Researcher: How does a nanobody grip a helical surface where acidic side chains, which favor water, lie beside greasy ones, which favor burial? Our target is an ArnR1-like winged helix-turn-helix domain-containing protein from Methanosarcina.

Target: MLPTKRYALIYFESVDSYKDYFESTVGEELVLKRRSRTDIAVDILRVAMNGAKKTHIVYEVNLNFNIAQKYLEMLKEKELIRHENGVFITTDKGKVFQEMAKELKL

Starting nanobody: QVQLQESGGGLVQAGGSLRLSCAASGRTSNIRFMGWFRQAPGKEREFVATIRIRTDKLYYTDSVKGRFTISRDNAKNTVYLQMNSLKPDDTAVYYCAATVLRIDSSGQKVLTNYWGQGTQVTVSS

The predicted pose of the binder on its target:
């Protein structure tokens, strides 16, 4: 089924084309759980709630640097996160985004 | 489905105050957030403030923190924006927004924004 969370993010503009980060094989599908774009964005915003360096985000969200860079750039453009002196901090708009994600899961 | 009516805009000198109101009518039971966005000429609509209805938690864009206060009247499905210490940069059309939880045609949960017509706020220097 198409990821319906993509449509729910229209309020803050969609996150495109990140499914390529996570591939599964038939064997890995039995144990591997694929993360959506929304899940990754929400995790980054959670980690950055009280401020986080890029390296901390990469580690805590289990991303590589290139993928993390793409998400951070998108989140900054949407004003869901700000970047000051090497530290990423979730904005109030970013906190609203997290609350919206919770509404869609409940 | 949801109709929103803003009021309270106008012209005010820098440092002044205005209070915006937004009344929601129609199918209001699934509103999850009510709040305000604004759009200055030549710019995109931007988030200003919102209330999460189930928790009454308040959220503000950074440039208005400490100056603007969002509140609501539960009995009337009305939200207010008290705008103090206004600056020329606050000049914009202010739109009320209600974020509604819906089920789409595929049976999936979505959040949809409904918008008022907007009310002009002009802050002169």
């Amino acid at each position: 089924m198409l990821p319906t969370k993509r449509y729910a993010l229209i309020y803050f503009e969609s996150v495109d084309s990140y499914k390529d980060y996570f591939e599964s094989t038939v064997g890995e599908e039995l144990v591997l759980k694929r993360r959506s774009r929304t899940d990754i964005a929400v995790d980054i915003l959670r980690v950055a709630m009280n401020g986080a360096k890029k390296t901390h985000i990469v580690y805590e969200v289990n991303l590589n640097f290139n993928i993390a860079q793409k998400y951070l750039e998108m989140l900054k453009e949407k004003e869901l996160i700000r970047h000051e002196n090497g530290v990423f901090i979730t904005t109030d708009k970013g906190k609203v985004f997290q609350e919206m994600a919770k509404e869609l899961k409940l | 489905q949801v109709q929103l009516q803003e009021s309270g805009g106008g012209l005010v000198q820098a440092g002044g105050s205005l209070r915006l109101s937004c009344a929601a009518s129609g199918r209001t039971s699934n509103i999850r957030f009510m709040g305000w966005f604004r759009q200055a000429p030549g710019k995109e609509r931007e988030f200003v403030a919102t209330i999460r209805i189930r928790t009454d938690k308040l959220y503000y864009t950074d440039s208005v923190k400490g100056r603007f206060t969002i509140s609501r009247d539960n009995a009337k499905n009305t939200v207010y924006l008290q705008m103090n210490s206004l600056k020329p940069d606050d000049t914009a059309v202010y739109y009320c927004a209600a974020t509604v939880l819906r089920i789409d045609s595929s049976g999936q949960k979505v959040l949809t924004n409904y918008w008022g017509q907007g009310t002009q706020v002009t802050v002169s220097s």

Modeller: It needs polar partners for the charges and nonpolar cover for the rest. All structures and binding effects here are inferred by computation, not observed. Numbering runs sequentially along each chain, substitutions always belong to the nanobody, and the parent is the best design so far.

Researcher: What do R52N, V110I, L111W and N113Q do?

Modeller: Together they are predicted to boost binding greatly, and this variant becomes the parent. In CDR3, W111 keeps leucine's packing against target M100 and L104, adds E103, and hydrogen-bonds to the backbones of M100 and A8. Its broad ring and NH plausibly suit this mixed surface. In CDR2, N52 trades salt bridges with target E99 and E103 for a hydrogen bond to E99. I110 and Q113 meet target R6 and A8, respectively. The pose shifts, and no substitution earns sole credit.

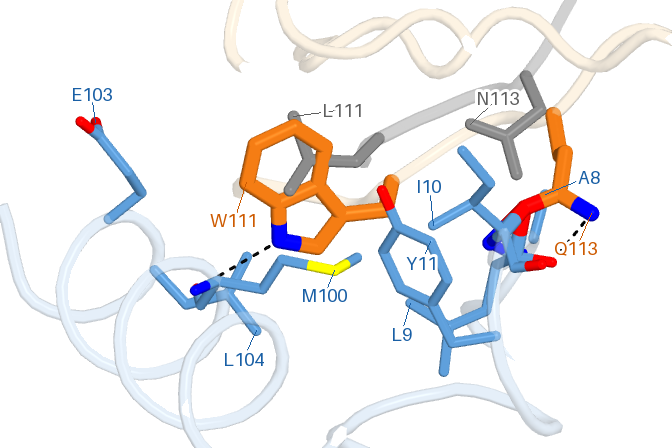
L111W and N113Q near target A8, M100, E103 and L104, with old side chains gray, new ones orange and target residues blue. These views use one predicted model apiece and draw its polar contacts as dashes; the discussion ignores those that don't recur across predictions.

Researcher: And D104Q, K109Y, I110F and T112V, all in CDR3?

Modeller: That variant badly underperforms in silico, with no reliable pose. The parent's K109 hydrogen-bonds to the backbone of target E103 and rests against L104, an arrangement tyrosine may not reproduce.

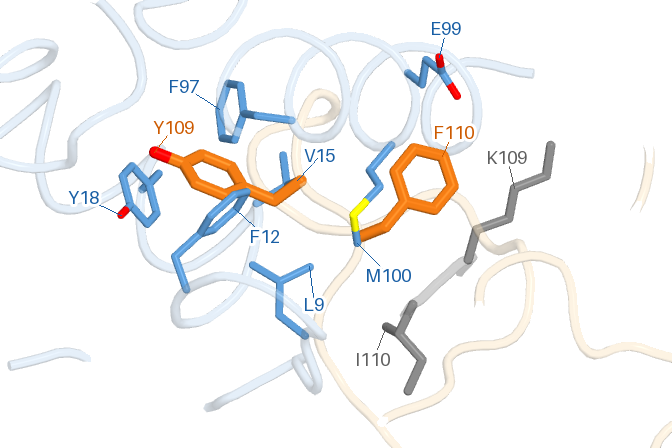
I110F and K109Y on the parent's pose, near target F12, E99 and M100.

Researcher: How about R32K, T50Y, W111V and T112M?

Modeller: They are predicted to be strongly deleterious, and the placement becomes uncertain. Valine lacks W111's reach and ring NH, while tyrosine might crowd the spot where T50 meets target Y11 and V96.

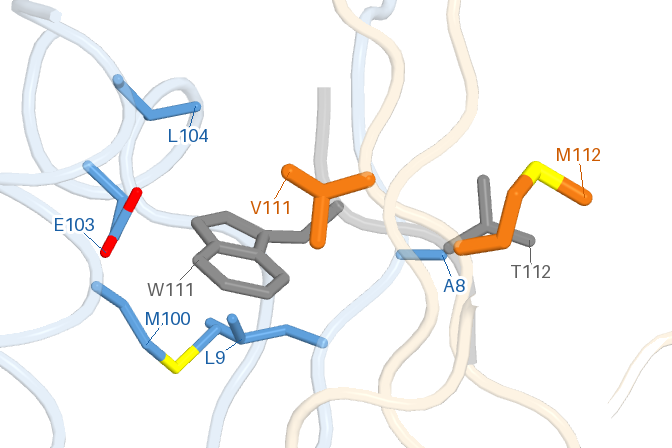
W111V and T112M on the parent's pose, near target A8, M100 and L104.

Researcher: What about F33Y with Q108R?

Modeller: The pair is predicted to be beneficial and is carried forward into a new parent. In CDR1, Y33 still covers target V96 and M100 but now hydrogen-bonds to E99, which phenylalanine merely leaned against. Position 108 has no lasting contact either way, so the hydroxyl is the likelier explanation, although it isn't isolated and the pose shifts.

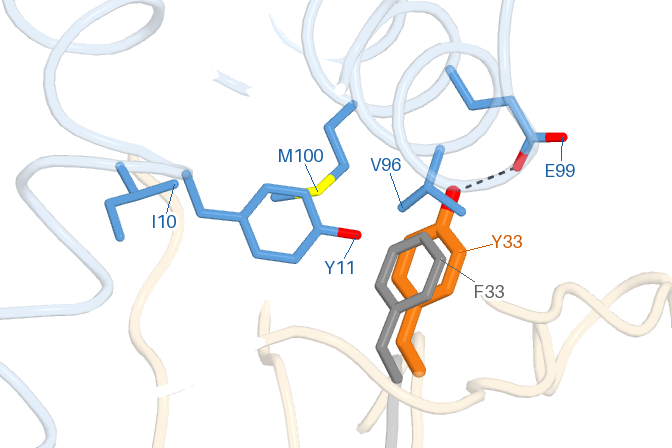
F33Y beside target V96, E99 and M100.

Researcher: Suppose Y33F and R108Q come with W111F and Q113D?

Modeller: This is predicted to diminish binding, so the parent stays. The aromatic rings still pack, but position 33 loses its hydrogen bond to target E99, and 111 loses its bond to M100's backbone. D113 gains bonds to the backbone of target Y7 and A8, apparently without compensating.

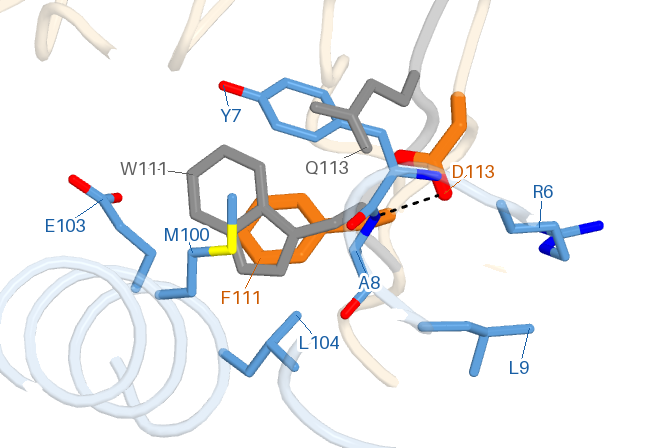
W111F and Q113D near target Y7, A8, M100 and L104.

Researcher: Take S29D, L58P, T99A and Q113D.

Modeller: The variant underperforms by a wide margin in silico. The replaced residues had little or no target contact, and A99 gains packing against target L9. However, the nanobody shifts and N52 loses its bond to target E99, suggesting an indirect cost.

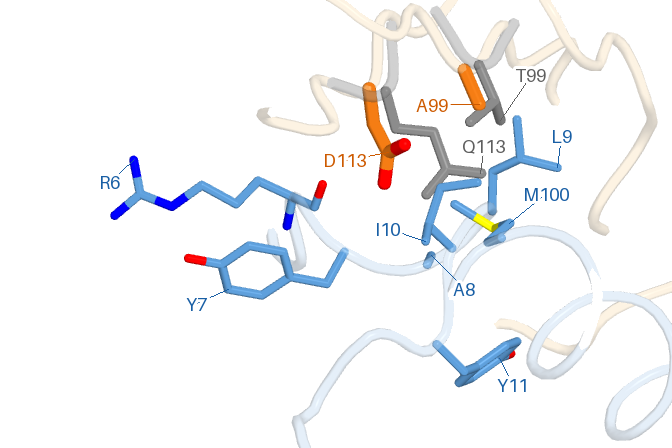
Q113D and T99A near target R6, A8 and L9.

Researcher: What happens with R32F, L101F, I110V and W111Y?

Modeller: They are predicted to diminish binding sharply, leaving no dependable pose. Phenylalanine cannot replace the salt bridge from R32 in CDR1 to target E103, and tyrosine may fit differently from W111.

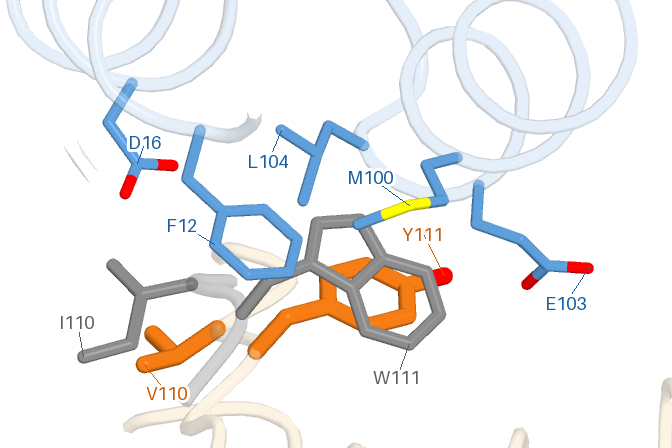
W111Y and I110V on the parent's pose, near target D16, M100 and L104.

Researcher: And R32N with W111M?

Modeller: That pair is predicted to be highly deleterious. Short, neutral N32 only grazes target E103, losing the salt bridge. M111 lies against target F12 and M100 but gives up E103, L104 and the hydrogen bond, so a greasy side chain alone may be insufficient.

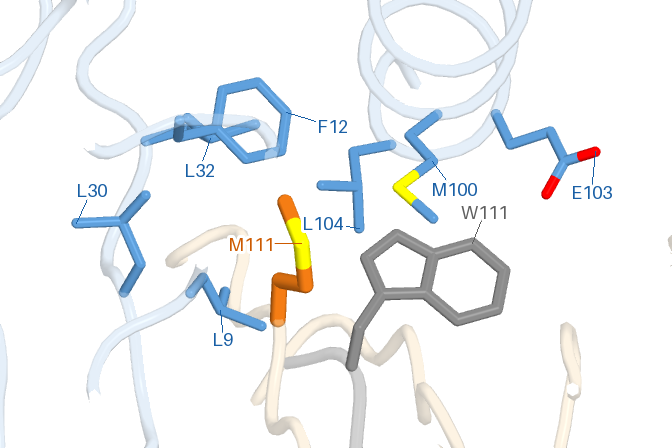
W111M near target F12, M100, E103 and L104.

Researcher: How do Y33F, R54L, L58D and Y59W fare?

Modeller: They underperform severely in silico. In CDR2, L54 forfeits arginine's salt bridge to target E103. Positions 33, 52 and 59 all lose their hydrogen bonds to target E99. F33 and W59 still press against that glutamate, which probably leaves its charge covered but poorly satisfied.

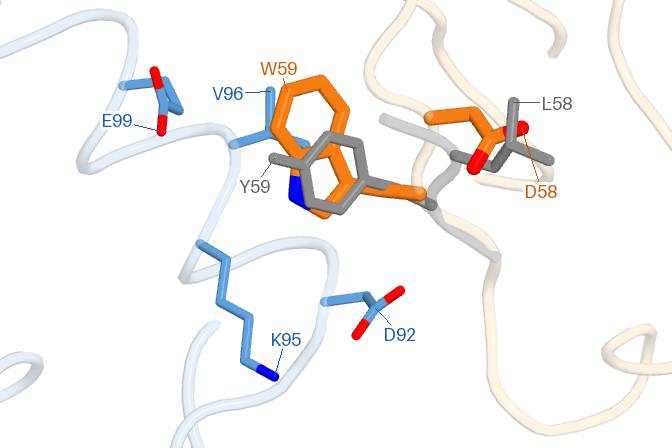
Y59W and L58D near target D92, K95, V96 and E99.

Researcher: Consider R32Q, Y33F, T50D and L101M.

Modeller: The set is predicted to diminish binding greatly, and no convincing pose emerges. It removes a positive charge facing target E103 and a hydroxyl serving E99, while putting an acid near nonpolar V96.

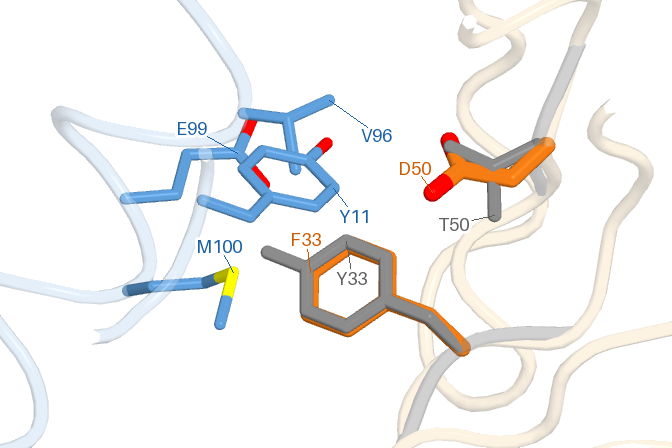
Y33F and T50D on the parent's pose, near target V96, E99 and M100.

Researcher: What of R54Y, L58E, Y59N and W111R?

Modeller: These are predicted to be very deleterious, with the binding mode unresolved. R54's salt bridge is sacrificed, asparagine is probably too small to span target D92, K95 and V96 as Y59 does, and arginine brings charge toward greasy M100 and L104.

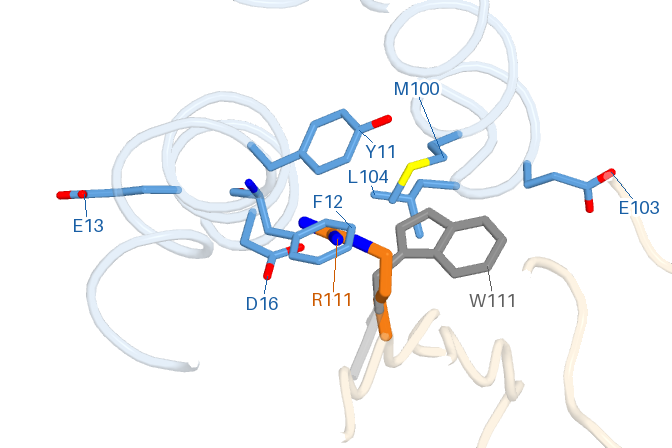
W111R on the parent's pose, near target M100, E103 and L104.

Researcher: And R32L with Q113M?

Modeller: In silico, this variant underperforms heavily and has no trustworthy pose. Q113 only brushes target T4, so losing R32's pairing with target E103 is the more obvious suspect, though unproven.

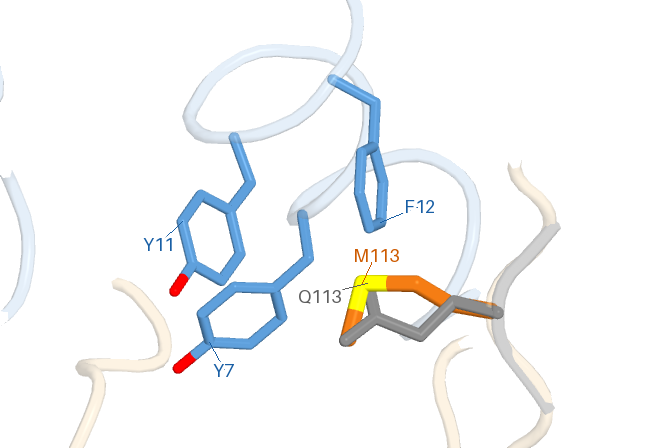
Q113M on the parent's pose, near target Y7, Y11 and F12.

Researcher: What do R32M, Y33K, Y59F and R108Q give?

Modeller: They are predicted to diminish binding substantially, without a clear placement. Both tyrosine hydroxyls serving target E99 disappear, along with R32's charge. Lysine could in principle pair with E99, but lacks a ring to cover target V96 and M100.

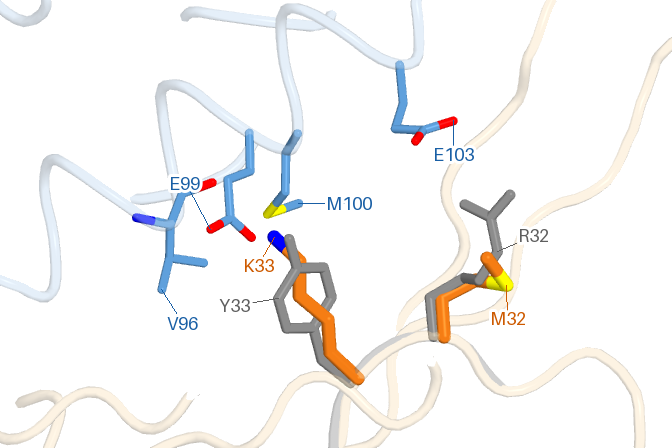
Y33K and R32M on the parent's pose, near target V96, E99, M100 and E103.

Researcher: How about K109W with Q113I?

Modeller: The combination is predicted to be markedly deleterious, and the pose is indeterminate. K109's slender, flexible chain may reach target L104 and the E103 backbone in a way bulky tryptophan cannot.

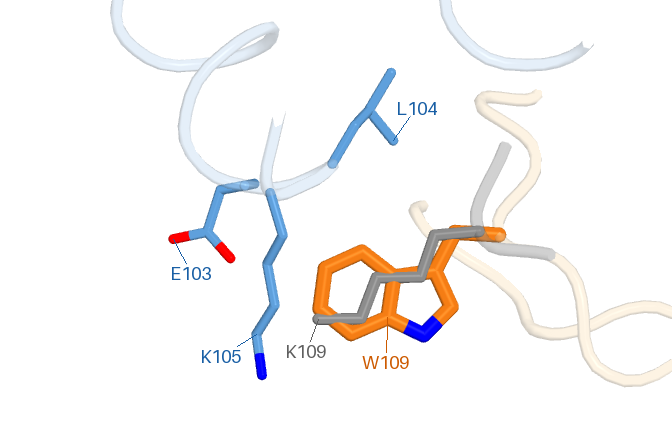
K109W on the parent's pose, near target E103, L104 and K105.

Researcher: And N52H, T99F, K109N and Q113H?

Modeller: That variant underperforms drastically in silico, with no credible pose. Histidine may disturb N52's bond to target E99, and asparagine lacks K109's length and charge. The individual contributions cannot be separated.

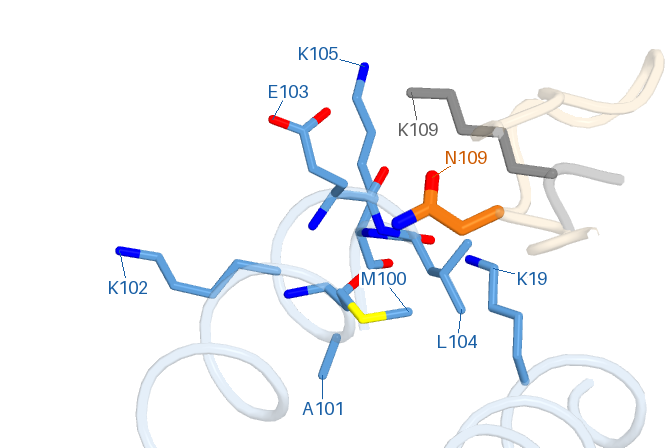
K109N on the parent's pose, near target E103, L104 and K105.

Researcher: What about N52S with Q113K?

Modeller: Together they are predicted to diminish binding steeply. The pose moves, and neither new residue keeps a stable target contact. Serine may be too short to preserve N52's hydrogen bond to target E99.

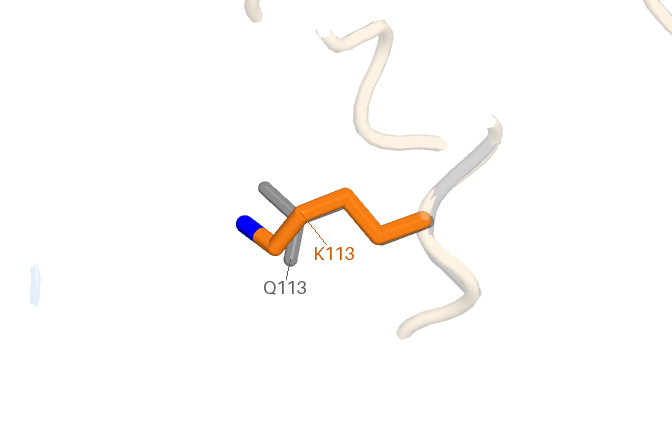
Q113K with the parent laid onto the variant's pose, where no target residue is close enough to draw.

Researcher: And W111F with T112Y?

Modeller: They are predicted to be strongly deleterious, leaving the placement in doubt. Phenylalanine lacks W111's ring NH, but an earlier F111 variant kept a pose and fell less, so added bulk at the previously noncontacting position 112 may contribute.

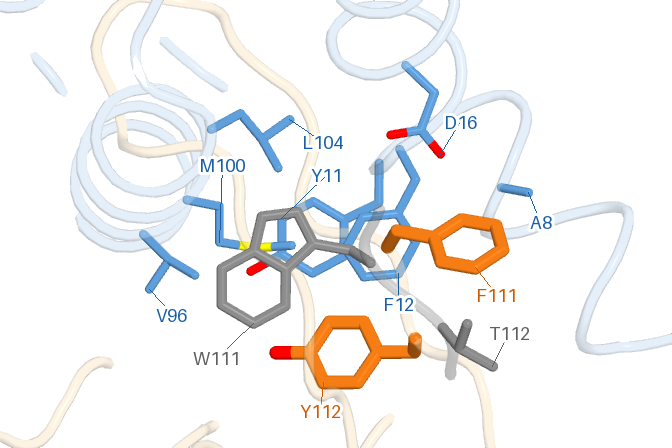
W111F and T112Y on the parent's pose, near target A8, M100 and L104.

Researcher: Which design is best overall?

Modeller: The one carrying F33Y, R52N, Q108R, V110I, L111W and N113Q. It far outperforms the start in silico, with a confidently modelled interface.

Final nanobody: QVQLQESGGGLVQAGGSLRLSCAASGRTSNIRYMGWFRQAPGKEREFVATINIRTDKLYYTDSVKGRFTISRDNAKNTVYLQMNSLKPDDTAVYYCAATVLRIDSSGRKIWTQYWGQGTQVTVSS

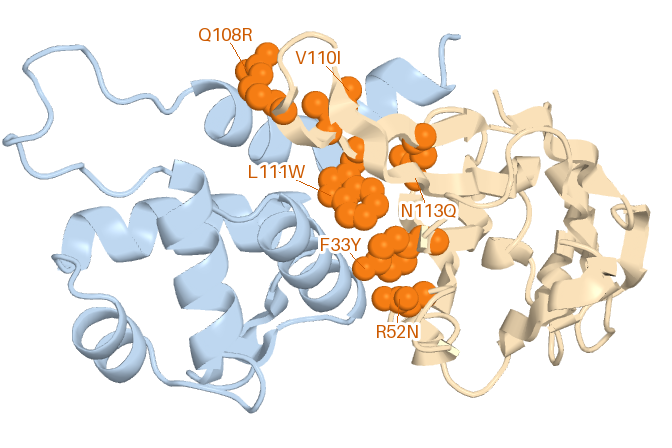
The final complex, with the target pale blue, the nanobody pale orange and side chains differing from the start as orange spheres.

Researcher: So what does this target want from a binder?

Modeller: The predictions favor hydrogen-bond donors around target E99, supplied by the nanobody's Y33, N52 and Y59, with the tyrosine rings covering the target's V96 and its neighbors. They favor positive side chains, R32 and R54, facing target E103. In CDR3, they favor tryptophan at 111 over target M100 and L104, and lysine at 109, each bonding to target backbone. Framework D62 and K65 pair with target R82 and D92, respectively, though neither is varied here.

The predictions disfavor variants that strip donors from target E99, neutralize E103's partners, or replace W111 or K109, even when new contacts appear elsewhere. Because the substitutions come in groups, these preferences describe a network more securely than any single position.